Side-chain substitutions in a nanobody against a bacterial ArsR-type protein

The target is a bacterial HTH ArsR-type domain-containing protein: MHLITVKLEEVFQALADRTRIRIMRLLVDTGEEICLCELVDSLQELQYKLSRHLKTLRQAGLLTTIKDGRWLYHRLVTGSPTMGPLSDLIRSVPDEDDVFSGDLARFRERICLREDGRCRVGIQTSDLATGAR

The starting nanobody, numbered sequentially along its chain, is: EVQLVESGGGLVQAGGSLGLSCSASGLIFSENTMGWYRQAPGKQREFVARISTADFTNYADTVKGRFTISRDNAKNTVYLQMNSLKPEDTAVYYCSSRENITNEYWGQGTLVTVSS

All structures and effects of substitutions described here are computed predictions, not measurements.

The first mutant, Glu104→Arg in CDR3, is predicted to weaken binding. Glu104 only grazes the target's Arg118, whereas arginine forms a salt bridge with the target's Asp116 and a hydrogen bond to its backbone. These attractive contacts do not explain the loss, and the starting design remains the parent.

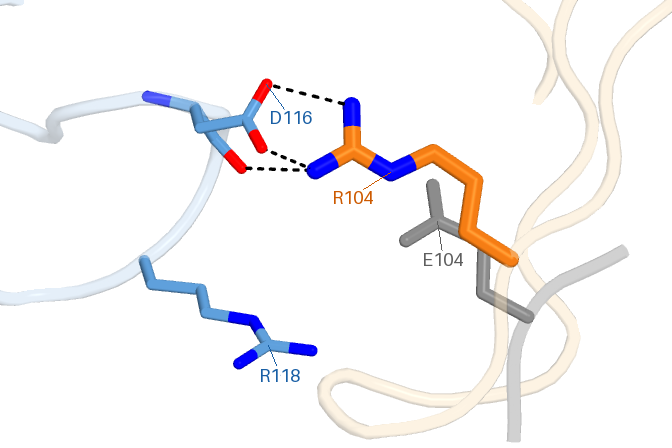
Glu104→Arg beside Asp116 and Arg118, with the old side chain in gray, the new one in orange and target residues in blue. The close-ups each come from a single predicted structure, whose polar contacts are dashed; the text follows the consensus of the predictions, so the two can differ.

With Ser52→Thr in CDR2, the modelled interface improves. Both residues form a hydrogen bond to the backbone of the target's Thr30, but threonine also rests against Gly31 and Glu32. Its extra methyl group probably fills space while preserving the polar contact. This mutant becomes the parent.

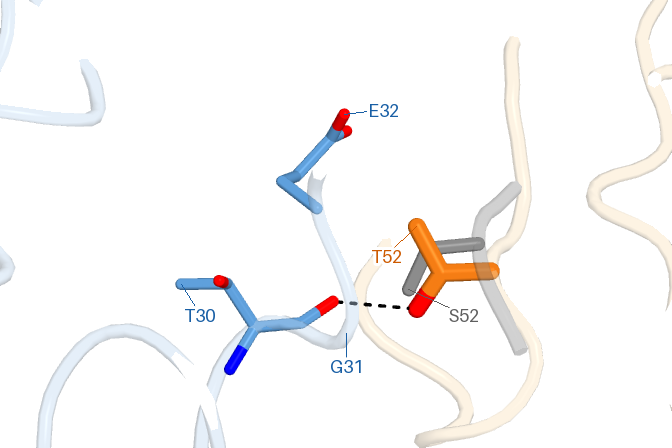
Ser52→Thr with target residues Thr30, Gly31 and Glu32.

On the new parent, Glu104→Arg makes the modelled interaction much weaker. Arginine again pairs with the target's Asp116, but now lies near the positive Arg118. The binder's Arg98 gains a salt bridge to Glu32 and loses its hydrogen bond to the Gly117 backbone. Repulsion may contribute, though other like-charge encounters disappear. Glu104 stays.

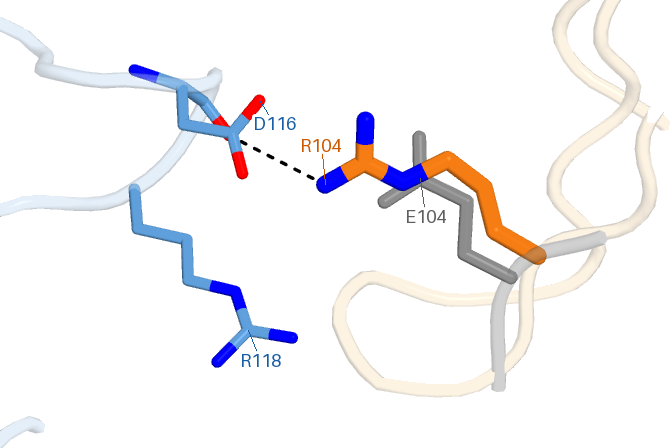
Glu104→Arg with target residues Asp116 and Arg118.

Ala54→Val in CDR2 leaves predicted binding essentially unchanged. Alanine brushes the target from Val28 to Gly31, and valine makes firmer contact with Thr30. The added nonpolar bulk is tolerated without evident benefit, so the parent keeps alanine.

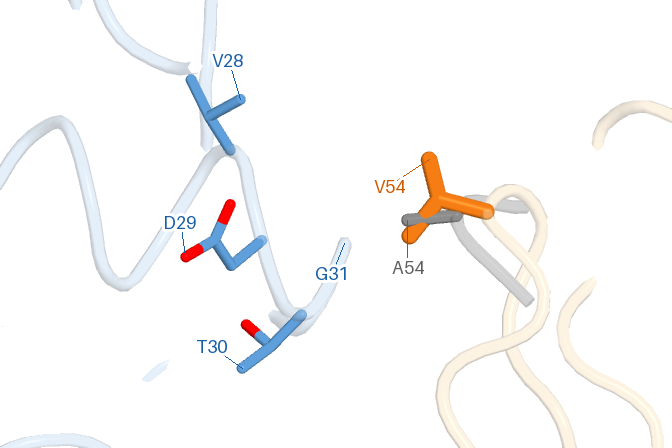
Ala54→Val beside target residues Val28 to Gly31.

The Thr52→Tyr mutant is far less likely to bind, by the model, which finds no reliable placement for it. Threonine sits close against the target from Thr30 to Glu32. A large aromatic ring probably cannot fit there, and its distant hydroxyl would be poorly placed to reach the Thr30 backbone.

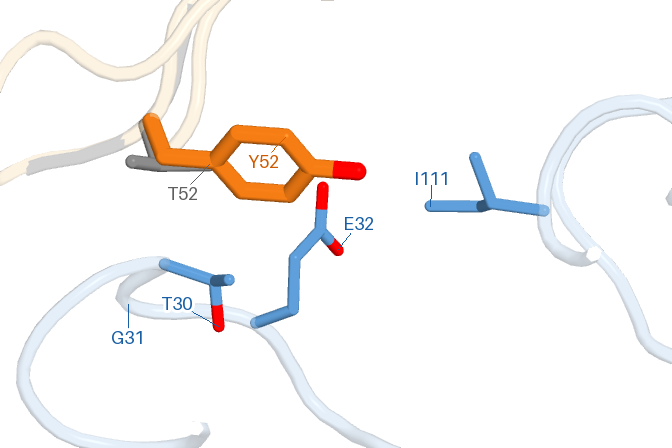
Thr52→Tyr laid onto the parent's pose, near target residues Thr30, Gly31 and Glu32.

Ile101→Pro in CDR3 is predicted to destabilize the complex. Isoleucine lies against the target's Ile66, Tyr73 and Arg118, while its backbone forms hydrogen bonds with Glu33 and Arg118. Proline preserves the Ile66 and Tyr73 contacts and the Arg118 bond, and touches Glu33 and Asp68. However, it has no backbone NH to donate, and losing the Glu33 bond plausibly accounts for the decline.

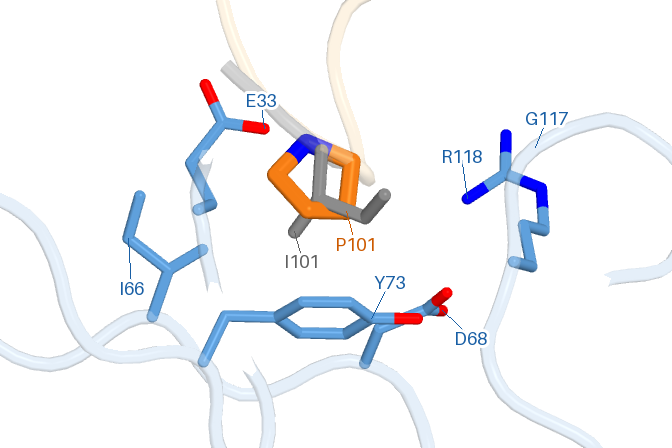
Ile101→Pro among target residues Glu33, Ile66, Asp68, Tyr73 and Arg118.

With Thr52→Ile, the modelled interface deteriorates sharply, and the binder's position becomes uncertain. Isoleucine is branched like threonine, but is larger and cannot form a side-chain hydrogen bond to the target's Thr30. Together with the serine and tyrosine results, this suggests that the site needs a small residue with a hydroxyl close to the main chain.

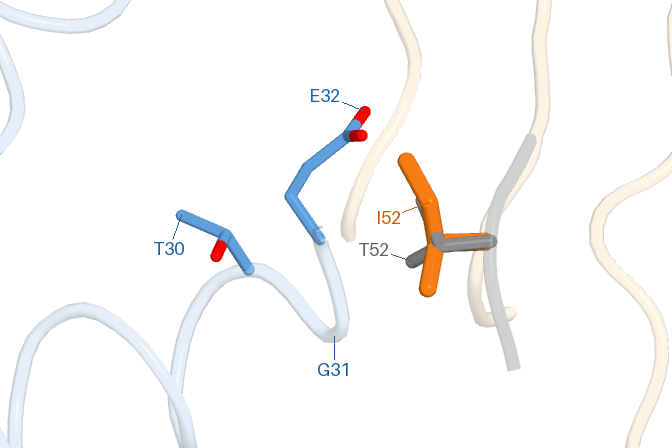
Thr52→Ile laid onto the parent's pose, near target residues Thr30, Gly31 and Glu32.

The substitution Ala54→Ser weakens the modelled interaction. Serine skims the same stretch of the target as alanine, Val28 to Gly31, and its hydroxyl gains no hydrogen bond there. The nearly identical contacts offer no clear explanation.

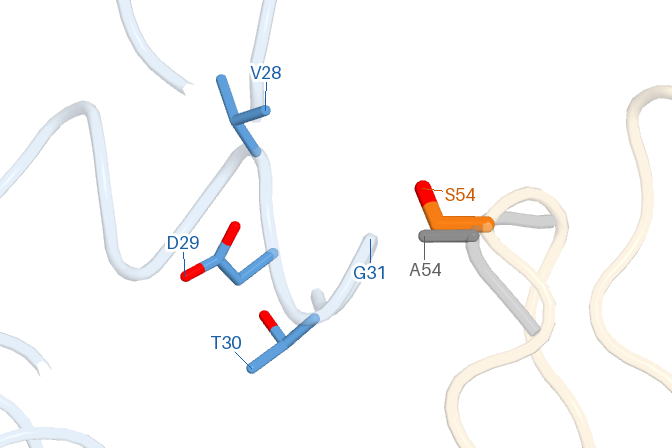
Ala54→Ser beside target residues Val28 to Gly31.

Arg98→Ser in CDR3 gives a mutant less likely to bind, by the model. Arg98 forms a hydrogen bond to the backbone of the target's Gly117, despite lying near the positive Arg114 and Arg118. Serine makes no lasting contact, and the binder's Ile101 also loses touch with Ile66. Arginine's reach seems to outweigh any repulsion.

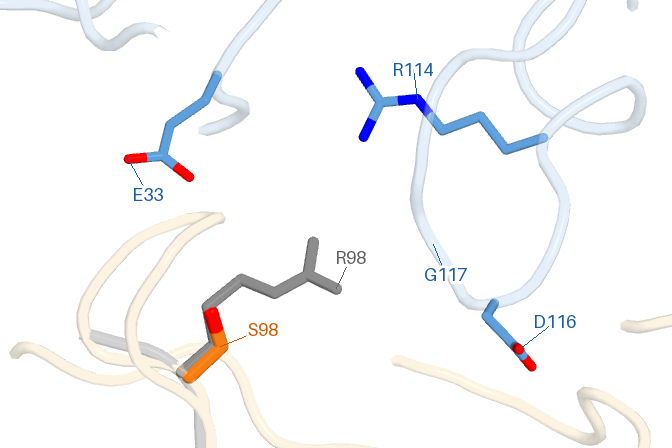
Arg98→Ser near target residues Glu33, Arg114, Asp116 and Gly117.

Ala54→Tyr is predicted to weaken binding. Where alanine makes only glancing contact, tyrosine lies against the target's Val28, Thr30, Gly31 and Leu76, and the binder's Ile101 gains contact with Asp68. These additions do not explain the result, but they show that touching more of the target need not help. Ala54 is retained.

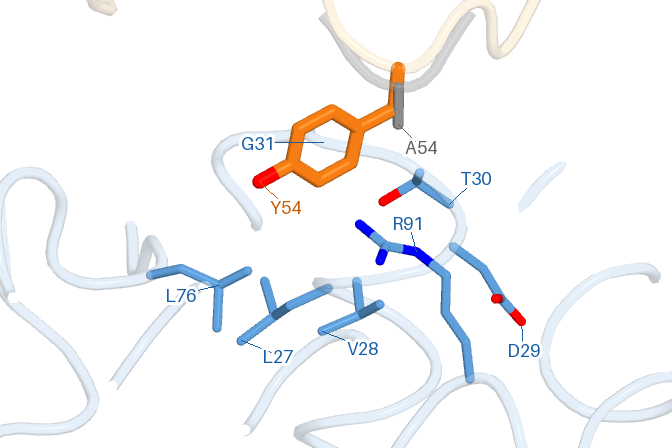
Ala54→Tyr with target residues including Val28, Thr30, Gly31 and Leu76.

After Arg98→Thr, the modelled interface deteriorates. Like serine, threonine loses the hydrogen bond to the target's Gly117 and finds no stable replacement. Both side chains appear too short to span the gap, so Arg98 stays.

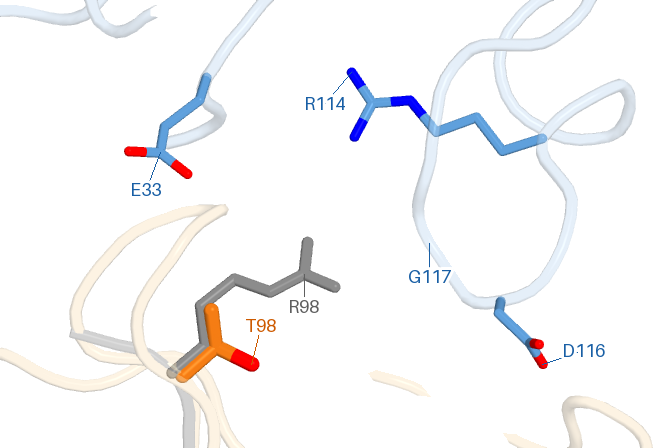
Arg98→Thr near target residues Glu33, Arg114, Asp116 and Gly117.

Phe56→Asn in CDR2 is predicted to destabilize the complex severely, and no dependable binding arrangement emerges. The parent's phenyl ring nestles among the target's Thr30, Glu32, Leu104, Phe107 and Arg108. A small polar amide would cover this partly hydrophobic patch poorly, which suggests that Phe56 is an anchor.

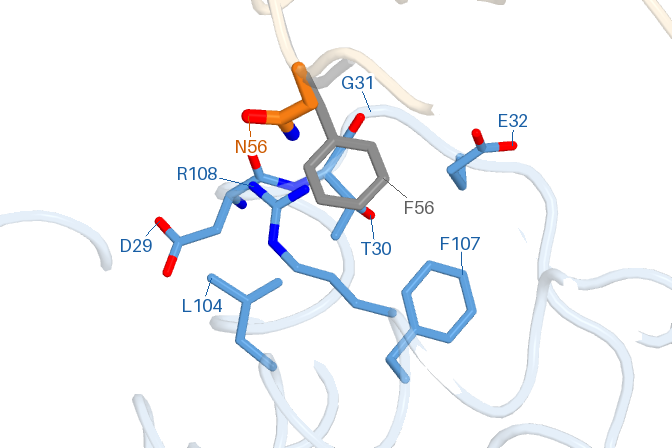
Phe56→Asn laid onto the parent's pose, near target residues Thr30, Glu32, Leu104, Phe107 and Arg108.

For Ile101→Thr, the modelled interaction gets much weaker. Threonine keeps the backbone hydrogen bonds to the target's Glu33 and Arg118, adds a side-chain bond to Glu33, and touches Asp68 and Tyr73. Yet it no longer lies against Ile66 or Arg118. An extra polar bond apparently cannot replace isoleucine's nonpolar bulk.

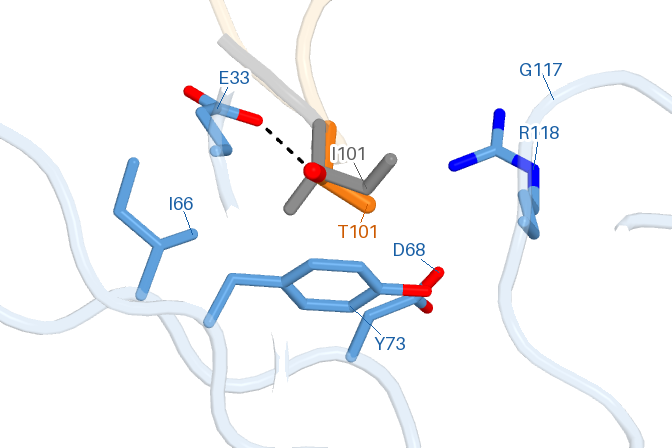
Ile101→Thr among target residues Glu33, Ile66, Asp68, Tyr73 and Arg118.

Arg50→Gln in CDR2 is predicted to strengthen binding. Arg50 forms a salt bridge with the target's Glu32 but sits near Arg114. Neutral glutamine forms a hydrogen bond to Glu32 without that repulsion. Meanwhile, the binder's Arg98 trades its Gly117 bond for salt bridges to Glu32 and Glu33, and Phe56 loses contact with Glu32. Better charge pairing probably underlies the gain, and this mutant becomes the parent.

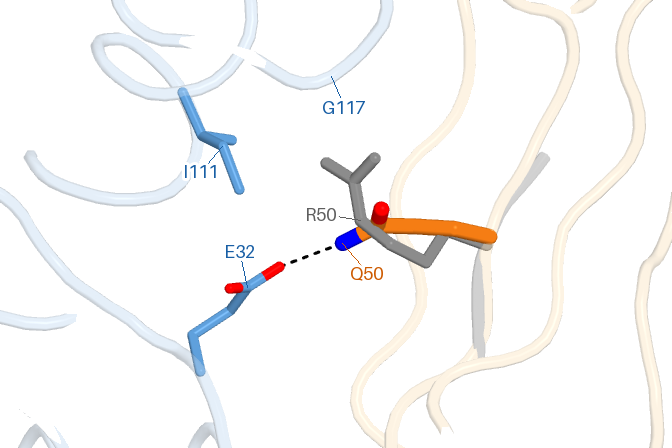
Arg50→Gln with target residues Glu32, Ile111 and Gly117.

The Ile101→Lys mutant is much less likely to bind, by the model. Lysine only grazes the target's Glu33, Ile66 and Asp68, giving up isoleucine's backbone hydrogen bonds and close fit. The binder's Arg98 also loses its salt bridge to Glu33. Despite the nearby acids, a flexible, charged side chain seems ill suited to the surface formed by Ile66 and Tyr73.

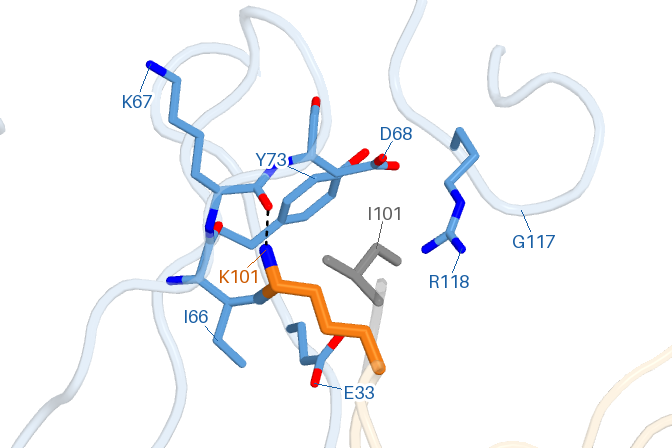
Ile101→Lys among target residues Glu33, Ile66, Asp68, Tyr73 and Arg118.

Made on the parent carrying Gln50, Glu104→Arg is predicted to stabilize the complex. Glu104 here forms a salt bridge with the target's Arg118. Arginine exchanges this for a salt bridge to Asp116 and a hydrogen bond to its backbone, while still lying near Arg118. The binder's Arg98 is no longer close to Arg118, and Ile101 loses its backbone bond to that residue. The Asp116 pairing also appeared when this substitution was unfavorable, so it cannot alone explain the reversal. Removing Arg50 may have made another positive charge easier to accommodate. The substitution is kept.

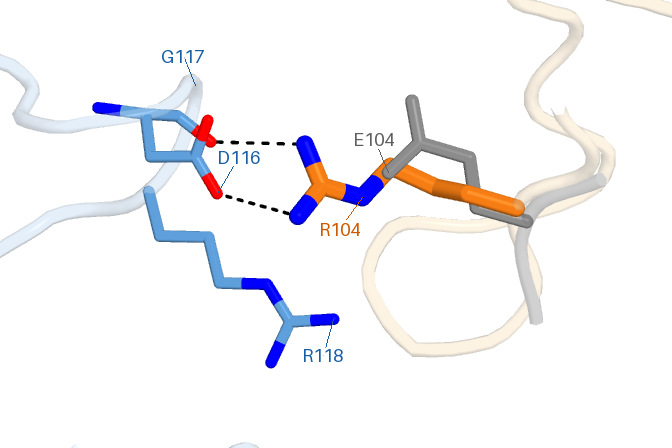
Glu104→Arg with target residues Asp116, Gly117 and Arg118.

The best design combines Arg50→Gln, Ser52→Thr and Glu104→Arg. It has a confidently modelled interface and is predicted to be far more likely to bind than the starting nanobody.

Its sequence is: EVQLVESGGGLVQAGGSLGLSCSASGLIFSENTMGWYRQAPGKQREFVAQITTADFTNYADTVKGRFTISRDNAKNTVYLQMNSLKPEDTAVYYCSSRENITNRYWGQGTLVTVSS

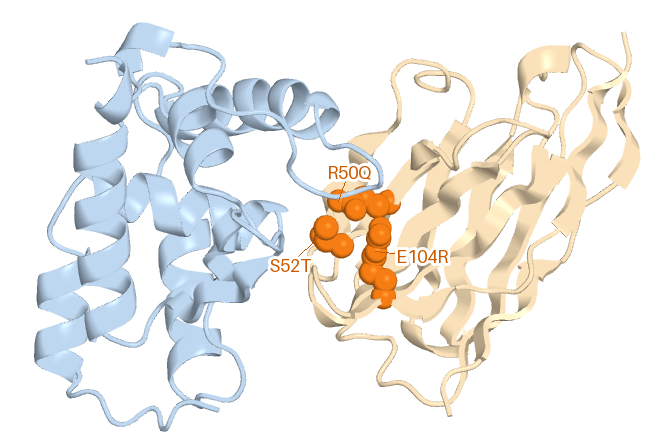
The final complex, with the target in pale blue, the binder in pale orange and side chains that differ from the start as orange spheres.

Against this target, the predictions favor two hydrophobic anchors on the binder: an aromatic ring at position 56, against the target's Leu104, Phe107 and Arg108, and isoleucine at 101, against Ile66 and Tyr73 with its backbone bonded to Glu33. Position 52 does best with a small hydroxyl-bearing residue, preferably threonine, reaching the target's Thr30 backbone. Small nonpolar residues suffice at 54.

Among the charged contacts, the predictions favor neutral glutamine at binder position 50 and a long arginine at 98 to engage the target's Glu32 and Glu33. Arginine at binder position 104 helps only in the design with Gln50, where it joins the framework's Tyr37 and Arg45 around the target's Asp116. The predictions disfavor bulk at 52, serine or tyrosine at 54, short side chains at 98, polar replacements for either anchor and proline at 101. Added positive charge near the target's Arg114 and Arg118 needs to be judged alongside the charges the binder already carries.